# Reading a nanobody interface with a plasmid stabilization protein

Target, a plasmid stabilization protein from Collinsella: MAYRVYFANSVLDFIDEHVTSERVFERIEAYRELLESYPYLGAAYDPEYAAAQPPIPCRRLPIPDTPFTMYYAVDDEAQAVNVFYLDFSAANPRYRFRYLD

Starting nanobody (VHH): QVQLQESGGGLVQSGGSLRLSCAASRNISSMAVMGWYRQAPGNQRELVASISEDGNKDYVDSVKGRFTISRDIAENTVYLQMNSLNPEDTAVYYCKGVYVEGSKRLDYWGKGTQVTVSS

A model of the two together, with the target as the first chain:
Amino acid sequence: MAYRVYFANSVLDFIDEHVTSERVFERIEAYRELLESYPYLGAAYDPEYAAAQPPIPCRRLPIPDTPFTMYYAVDDEAQAVNVFYLDFSAANPRYRFRYLD
Amino acid sequence: QVQLQESGGGLVQSGGSLRLSCAASRNISSMAVMGWYRQAPGNQRELVASISEDGNKDYVDSVKGRFTISRDIAENTVYLQMNSLNPEDTAVYYCKGVYVEGSKRLDYWGKGTQVTVSS
């Protein structure tokens, strides 16, 4: 059964501001769609990573051939995926999770 | 176009092991996900195990600790090691690959290999 995958409003704002290529935008969407079938596609985020602690337990998915990484939470009970953060893969971890809904 | 060919199925006694192979005709290192599905008679096809482009693995609960997905990029092959088999594992096992080419998602299925576990 497929999961429902939602982008947080702050992620949509990030996309509007920083994703300037239609090819990159469509690739982000293709990976969002993959999460509907494969919610565990990304790796579990290390909760002990002191430089950047997420607001909730999450997974990270670097999107191939783009400069971006998705961060998302899986709710198995609701069968939903919340993509709550998107950032440049090379961004300084000290600023990770600084904008949120 | 990608072709996926499964092998390694067969008849095995309960408690036994099998190793399934899925040879791909195209470089698997760039596939977004590869996985194994199974379908028993009268049931819907279900995901058994998956492995992502980065090597992240996932399993359905009923096979955790018994099945292991792996890949050999140099041989363009994905494996499913199936240990501690029981009759409920009897099914046709299908290899699946998902490729994202530019903006297009392309799904490929193998033809399947039968696994039969006798009691």
């Amino acid at each position: 059964m497929a999961y429902r995958v939602y982008f947080a409003n702050s992620v949509l704002d990030f996309i509007d501001e920083h994703v300037t290529s239609e090819r990159v935008f469509e690739r982000i969407e293709a990976y969002r769609e993959l999460l509907e079938s494969y919610p565990y596609l990304g790796a579990a985020y290390d909760p002990e990573y002191a430089a950047a602690q997420p607001p909730i337990p999450c997974r990270r998915l670097p999107i191939p051939d783009t400069p971006f990484t998705m961060y998302y939470a899986v709710d198995d009970e609701a069968q939903a995926v919340n993509v709550f953060y998107l950032d440049f893969s090379a961004a300084n971890p000290r600023y990770r999770f600084r904008y949120l809904d | 176009q990608v072709q996926l060919q499964e092998s390694g199925g067969g008849l095995v006694q309960s408690g036994g092991s099998l190793r399934l192979s899925c040879a791909a005709s195209r470089n698997i290192s760039s596939m977004a996900v590869m996985g194994w599905y199974r379908q028993a008679p009268g049931n819907q096809r279900e995901l058994v195990a998956s492995i992502s482009e980065d090597g992240n693995k996932d399993y359905v609960d009923s096979v955790k600790g018994r099945f292991t997905i792996s890949r050999d990029i140099a041989e363009n092959t994905v494996y499913l090691q199936m240990n501690s088999l029981n009759p409920e594992d009897t099914a046709v096992y299908y290899c699946k690959g998902v490729y994202v080419e530019g903006s297009k998602r392309l799904d490929y299925w193998g033809k399947g290999t039968q696994v039969t576990v006798s009691s």

The target site combines a helical stretch from Glu26 to Ser37, a loop from Tyr38 to Ala43, and Pro62 and Pro64. Numbering runs sequentially along each chain, without an antibody scheme, and residues belong to the nanobody unless assigned to the target.

All structures and binding outcomes here come from computation, not measurement. Each round mutates the running best, initially the starting nanobody.

## The CDRs and neighbouring framework

Problem 1. What do V33L in CDR1 and R105T in CDR3 do together?

Solution. The variant is predicted to bind worse. Leu33 packs against target Tyr38 and Leu41 as valine did, but the short Thr105 only grazes target Leu34, where arginine packed. Leu47 and Asp58 also lose their contacts with target Tyr38 and Tyr40. Either mutation could be responsible, and neither is kept.

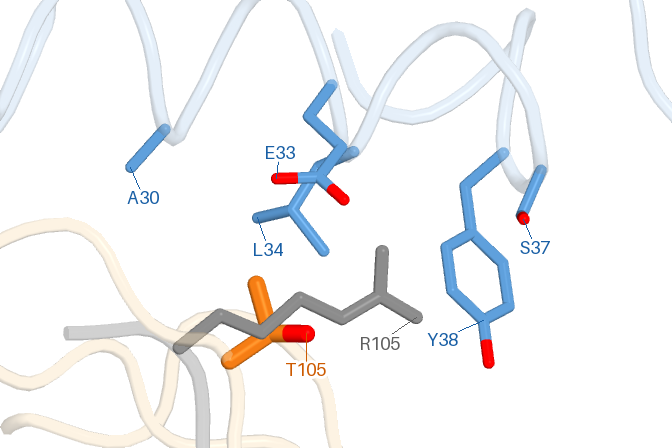
R105T near target Ala30, Leu34 and Ser37, with the old side chain gray, the new one orange and target residues blue. These views use one predicted model apiece and draw its polar contacts as dashes; the discussion ignores those that don't recur across predictions.

Problem 2. How does the CDR3 pair K96L and V100K fare?

Solution. Predicted binding is greatly reduced, and no reliable complex emerges. Lys96 lay at the edge of target Tyr38, while Val100 packed on target Tyr31 and hydrogen-bonded through its backbone to target Arg27. A positive charge near that arginine may be unfavourable, though K96L could also contribute. Both are dropped.

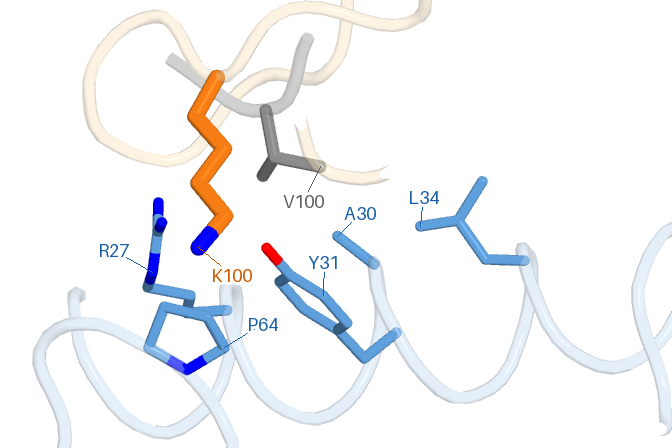
V100K, overlaid on the earlier pose, near target Arg27, Tyr31 and Leu34.

Problem 3. What follows from K57T in CDR2?

Solution. Predicted binding is essentially unchanged. Neither side chain makes a lasting contact with the target, which probably explains the tolerance. Lys57 stays.

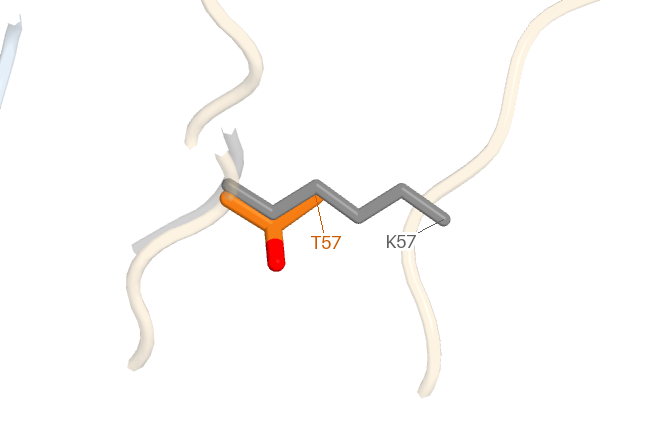
K57T, with no target residue close enough to draw.

Problem 4. What happens with V33W in CDR1 and E101W in CDR3?

Solution. The pair is predicted to weaken binding sharply. Val33 sat against target Tyr38 and Leu41, whereas Glu101 only brushed target Arg27. The variant cannot be placed with confidence, so crowding by a bulky indole ring is only an inference. Neither tryptophan is retained.

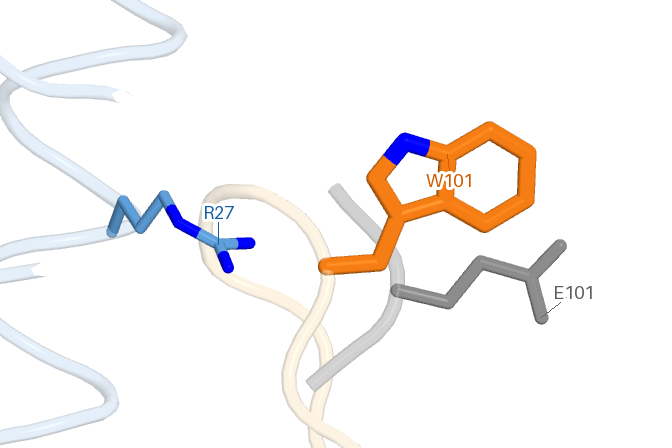
E101W, overlaid on the earlier pose, beside target Arg27.

Problem 5. How does V33M combine with V100Y in CDR3?

Solution. This design is far inferior by the score and has no dependable binding pose. Both valines made nonpolar contacts, Val33 with target Tyr38 and Leu41, and Val100 with target Tyr31. The larger replacements may not fit, although their effects cannot be separated. The valines remain.

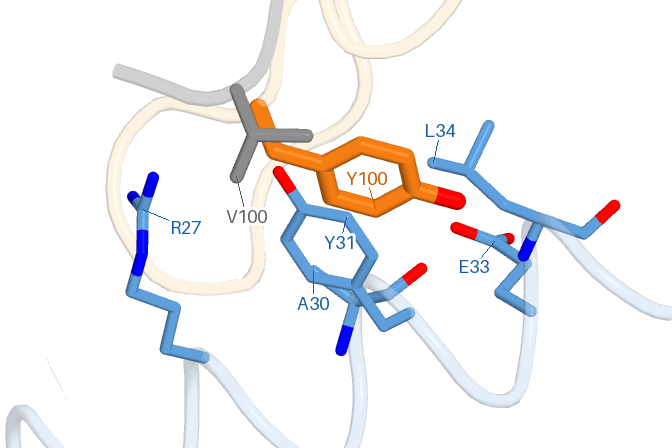
V100Y, overlaid on the earlier pose, near target Arg27, Tyr31 and Leu34.

## Around CDR2

Problem 6. What is the effect of S52K alone?

Solution. It is predicted to diminish binding greatly, leaving no credible complex. The small Ser52 lay against target Leu41, and a long, charged lysine probably cannot be accommodated beside that hydrophobic residue. Serine stays.

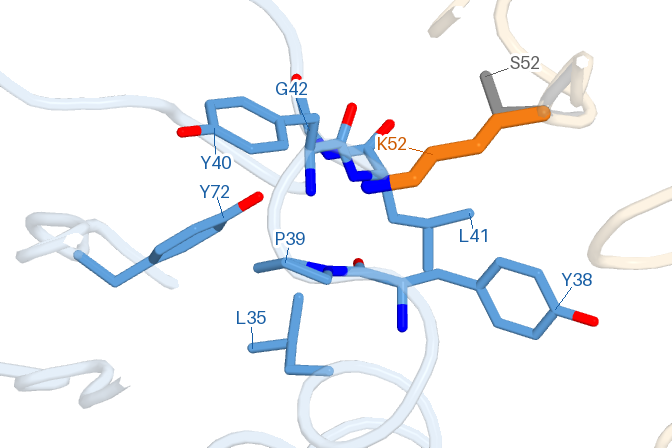
S52K, overlaid on the earlier pose, near target Tyr38, Tyr40 and Leu41.

Problem 7. What about S50K with E53K?

Solution. The variant is predicted to bind much worse, and its placement is uncertain. Ser50 packed on target Tyr38, and Glu53 on target Pro64. Neither partner offers a negative charge to compensate a lysine, which may explain the loss. The pair is discarded.

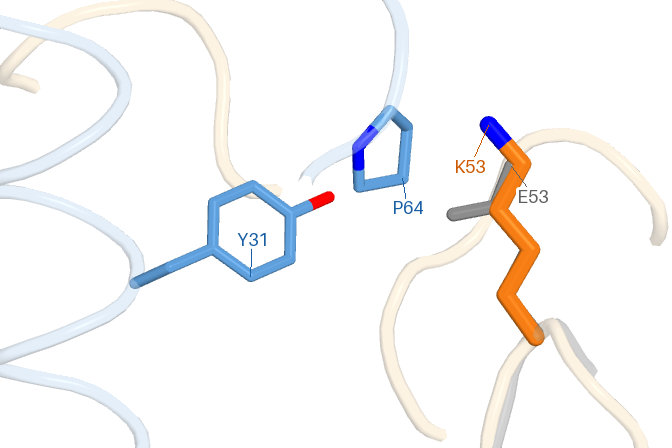
E53K, overlaid on the earlier pose, near target Tyr31 and Pro64.

Problem 8. What comes of S52G together with R105F in CDR3?

Solution. Predicted binding is reduced. Without a side chain, Gly52 scarcely reaches target Leu41. Phe105 keeps arginine's contact with target Leu34 and adds target Ala30 and Glu33, but carries no charge or hydrogen-bonding group. Wider packing does not guarantee a gain, and the running best stands.

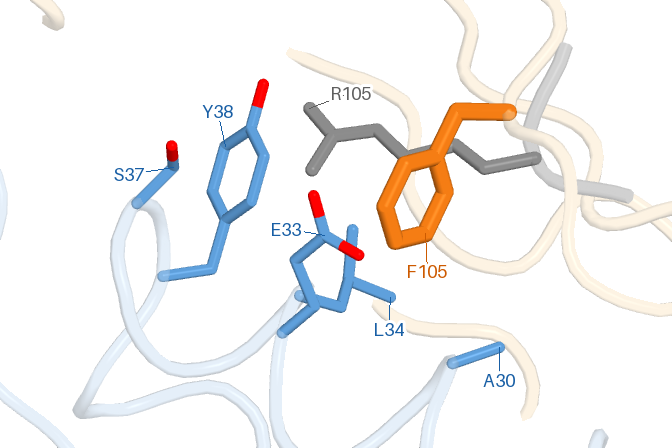
R105F near target Ala30, Glu33 and Leu34.

Problem 9. How does S50M fare by itself?

Solution. Predicted binding is improved. Where serine touched target Tyr38, methionine packs on target Leu41, and Ser52 gives up its own contact with that leucine. A flexible, uncharged side chain plausibly covers this hydrophobic spot better than serine, without the cost of burying a charge like lysine's. S50M enters the running best.

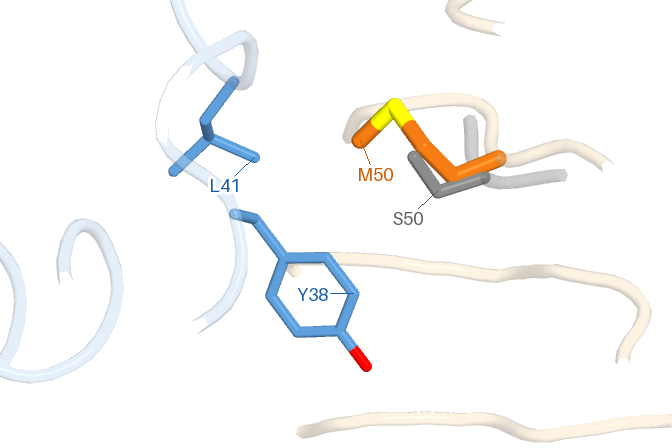
S50M beside target Tyr38 and Leu41.

Problem 10. What does the charge reversal D54R do?

Solution. Predicted binding stays about level. Arginine packs on target Pro62, which aspartate hardly reached, but this apparently peripheral contact brings no clear benefit. Asp54 is retained.

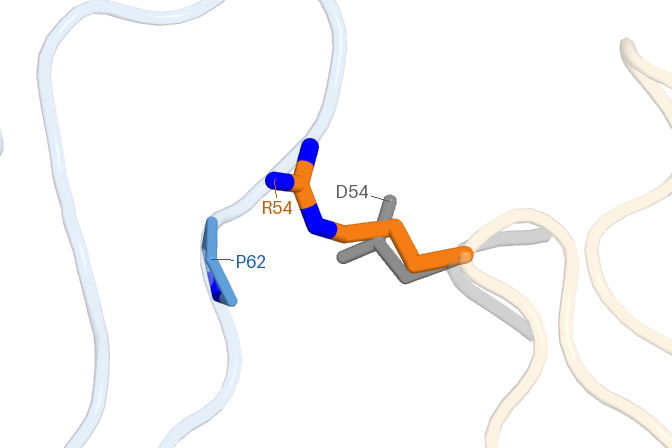
D54R beside target Pro62.

## CDR3 and the target helix

Problem 11. What results from V100I with S103G?

Solution. The pair is predicted to boost binding. Ile100 preserves the backbone hydrogen bond to target Arg27 and the packing on target Tyr31, while also reaching target Ala30 and Leu34. Val33 gains contact with that leucine too. Gly103 gives up serine's packing on target Glu26 and only skims the helix.

Isoleucine's extra carbon may fill a hydrophobic gap, and glycine may let the loop settle, but this round cannot divide the credit. Both mutations join Met50 in the running best.

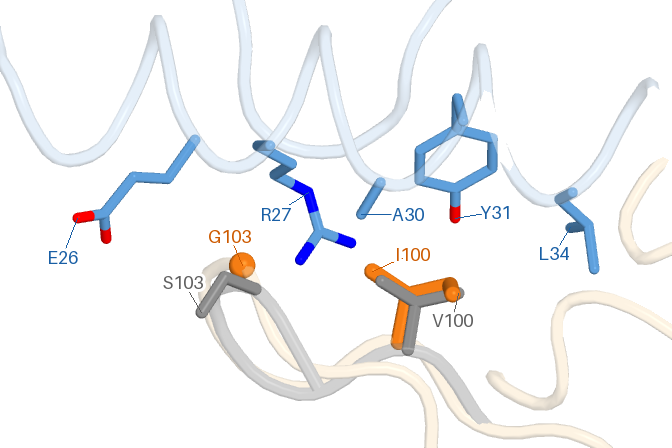
V100I and S103G near target Glu26, Arg27, Ala30, Tyr31 and Leu34.

Problem 12. What if M50S and G103S restore both serines?

Solution. The variant is predicted to bind worse. Ser50 returns to target Tyr38, leaving target Leu41 to Val33 and Ser52, and Val33 loses target Leu34. Ser103 packs on target Glu26 and forms a hydrogen bond with it, yet the design still falls behind. This fits the benefit of Met50 in round 9 without isolating position 103. Met50 and Gly103 stay.

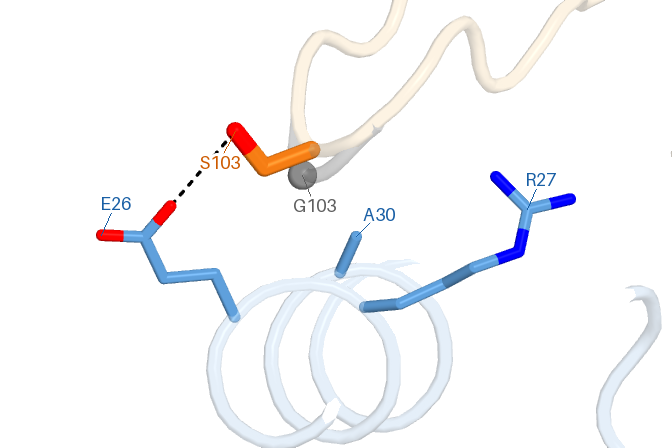
G103S near target Glu26, Arg27 and Ala30.

Problem 13. What does R105M do on its own?

Solution. It is predicted to weaken binding. In the running best, Arg105 packs on target Leu34 and hydrogen-bonds to target Ser37. Methionine packs on target Glu33 and Leu34 but loses that bond. Val33 and Ile100 also slip off the leucine, although Ser52 regains target Leu41.

Arginine seems useful for combining a long stem with a polar tip, a combination that threonine and phenylalanine also lack. Arg105 remains.

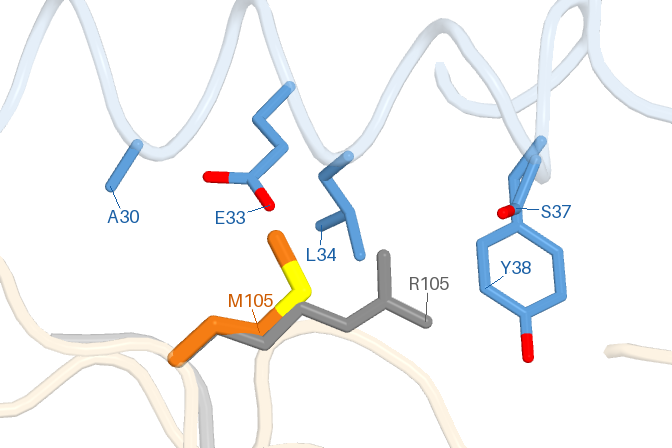
R105M near target Glu33, Leu34 and Ser37.

Problem 14. How do I100T and G103S compare with the running best?

Solution. They are inferior by the score. Thr100 still hydrogen-bonds to target Arg27 but loses isoleucine's packing on target Ala30, Tyr31 and Leu34. Val33 also leaves that leucine, while Ser103 rests on target Glu26. A smaller, more polar residue probably suits this hydrophobic patch less well, though the serine may share responsibility. Neither is adopted.

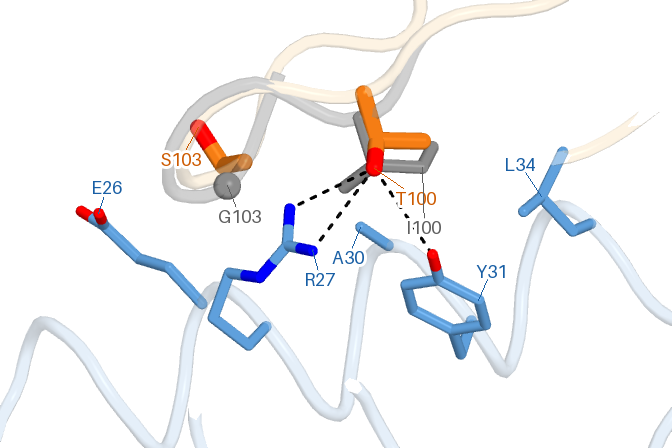
I100T and G103S near target Glu26, Arg27, Tyr31 and Leu34.

## Positions facing the target loop

Problem 15. What is the effect of N56V in CDR2?

Solution. Predicted binding is about the same. Asn56 hydrogen-bonds to the backbone of target Leu41 and packs on target Ala43. Valine forfeits the bond but packs on target Gly42 and Ala43, apparently an even trade. Asn56 stays.

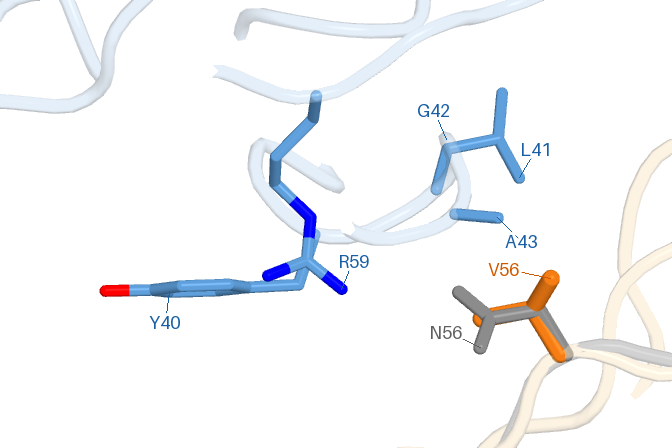
N56V near target Leu41, Gly42 and Ala43.

Problem 16. What does D58E in CDR2 change?

Solution. Predicted binding shows no clear change. The longer glutamate keeps the packing on target Tyr40 and forms a salt bridge with target Arg59, while Glu53 picks up target Pro64. The contacts do not explain why no gain follows. Asp58 is kept.

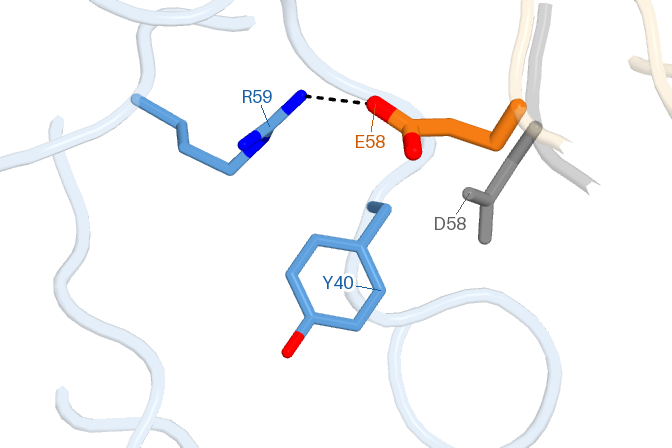
D58E beside target Tyr40 and Arg59.

## What the target asks of a binder

The best design overall comes from round 11 and carries S50M, V100I and S103G. It is predicted to bind far better than the starting nanobody, with moderate confidence in the modelled interface.

Final sequence: QVQLQESGGGLVQSGGSLRLSCAASRNISSMAVMGWYRQAPGNQRELVAMISEDGNKDYVDSVKGRFTISRDIAENTVYLQMNSLNPEDTAVYYCKGVYIEGGKRLDYWGKGTQVTVSS

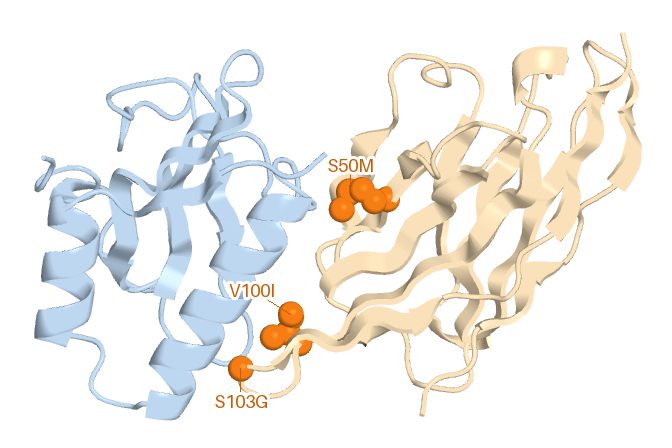
The final complex, with the target pale blue, the nanobody pale orange and side chains that differ from the start as orange spheres.

Along the target helix, the predictions favor a medium-sized, branched hydrophobic residue at position 100, with isoleucine covering target Ala30, Tyr31 and Leu34. The backbones of Ile100 and Gly102 bond to target Arg27, and Arg105 spans target Leu34 and Ser37. Gly103 accompanies the best design, but its separate value is unknown.

At the target loop, they favor methionine at position 50 against target Leu41, with a small serine at 52. Target Tyr38 is held by packing from Val33 and Leu47 and hydrogen bonds from Tyr37 and Lys96. Positions 54, 56, 57 and 58 tolerate the substitutions tried.

The predictions argue against lysine at 52 and methionine at 105. From paired mutations, they also suggest avoiding larger residues at 33, lysine at 50, and charged, aromatic or small polar residues at 100. Overall, they favor well-fitted hydrophobic contact around target Leu34 and Leu41, with the surrounding hydrogen bonds to the helix preserved.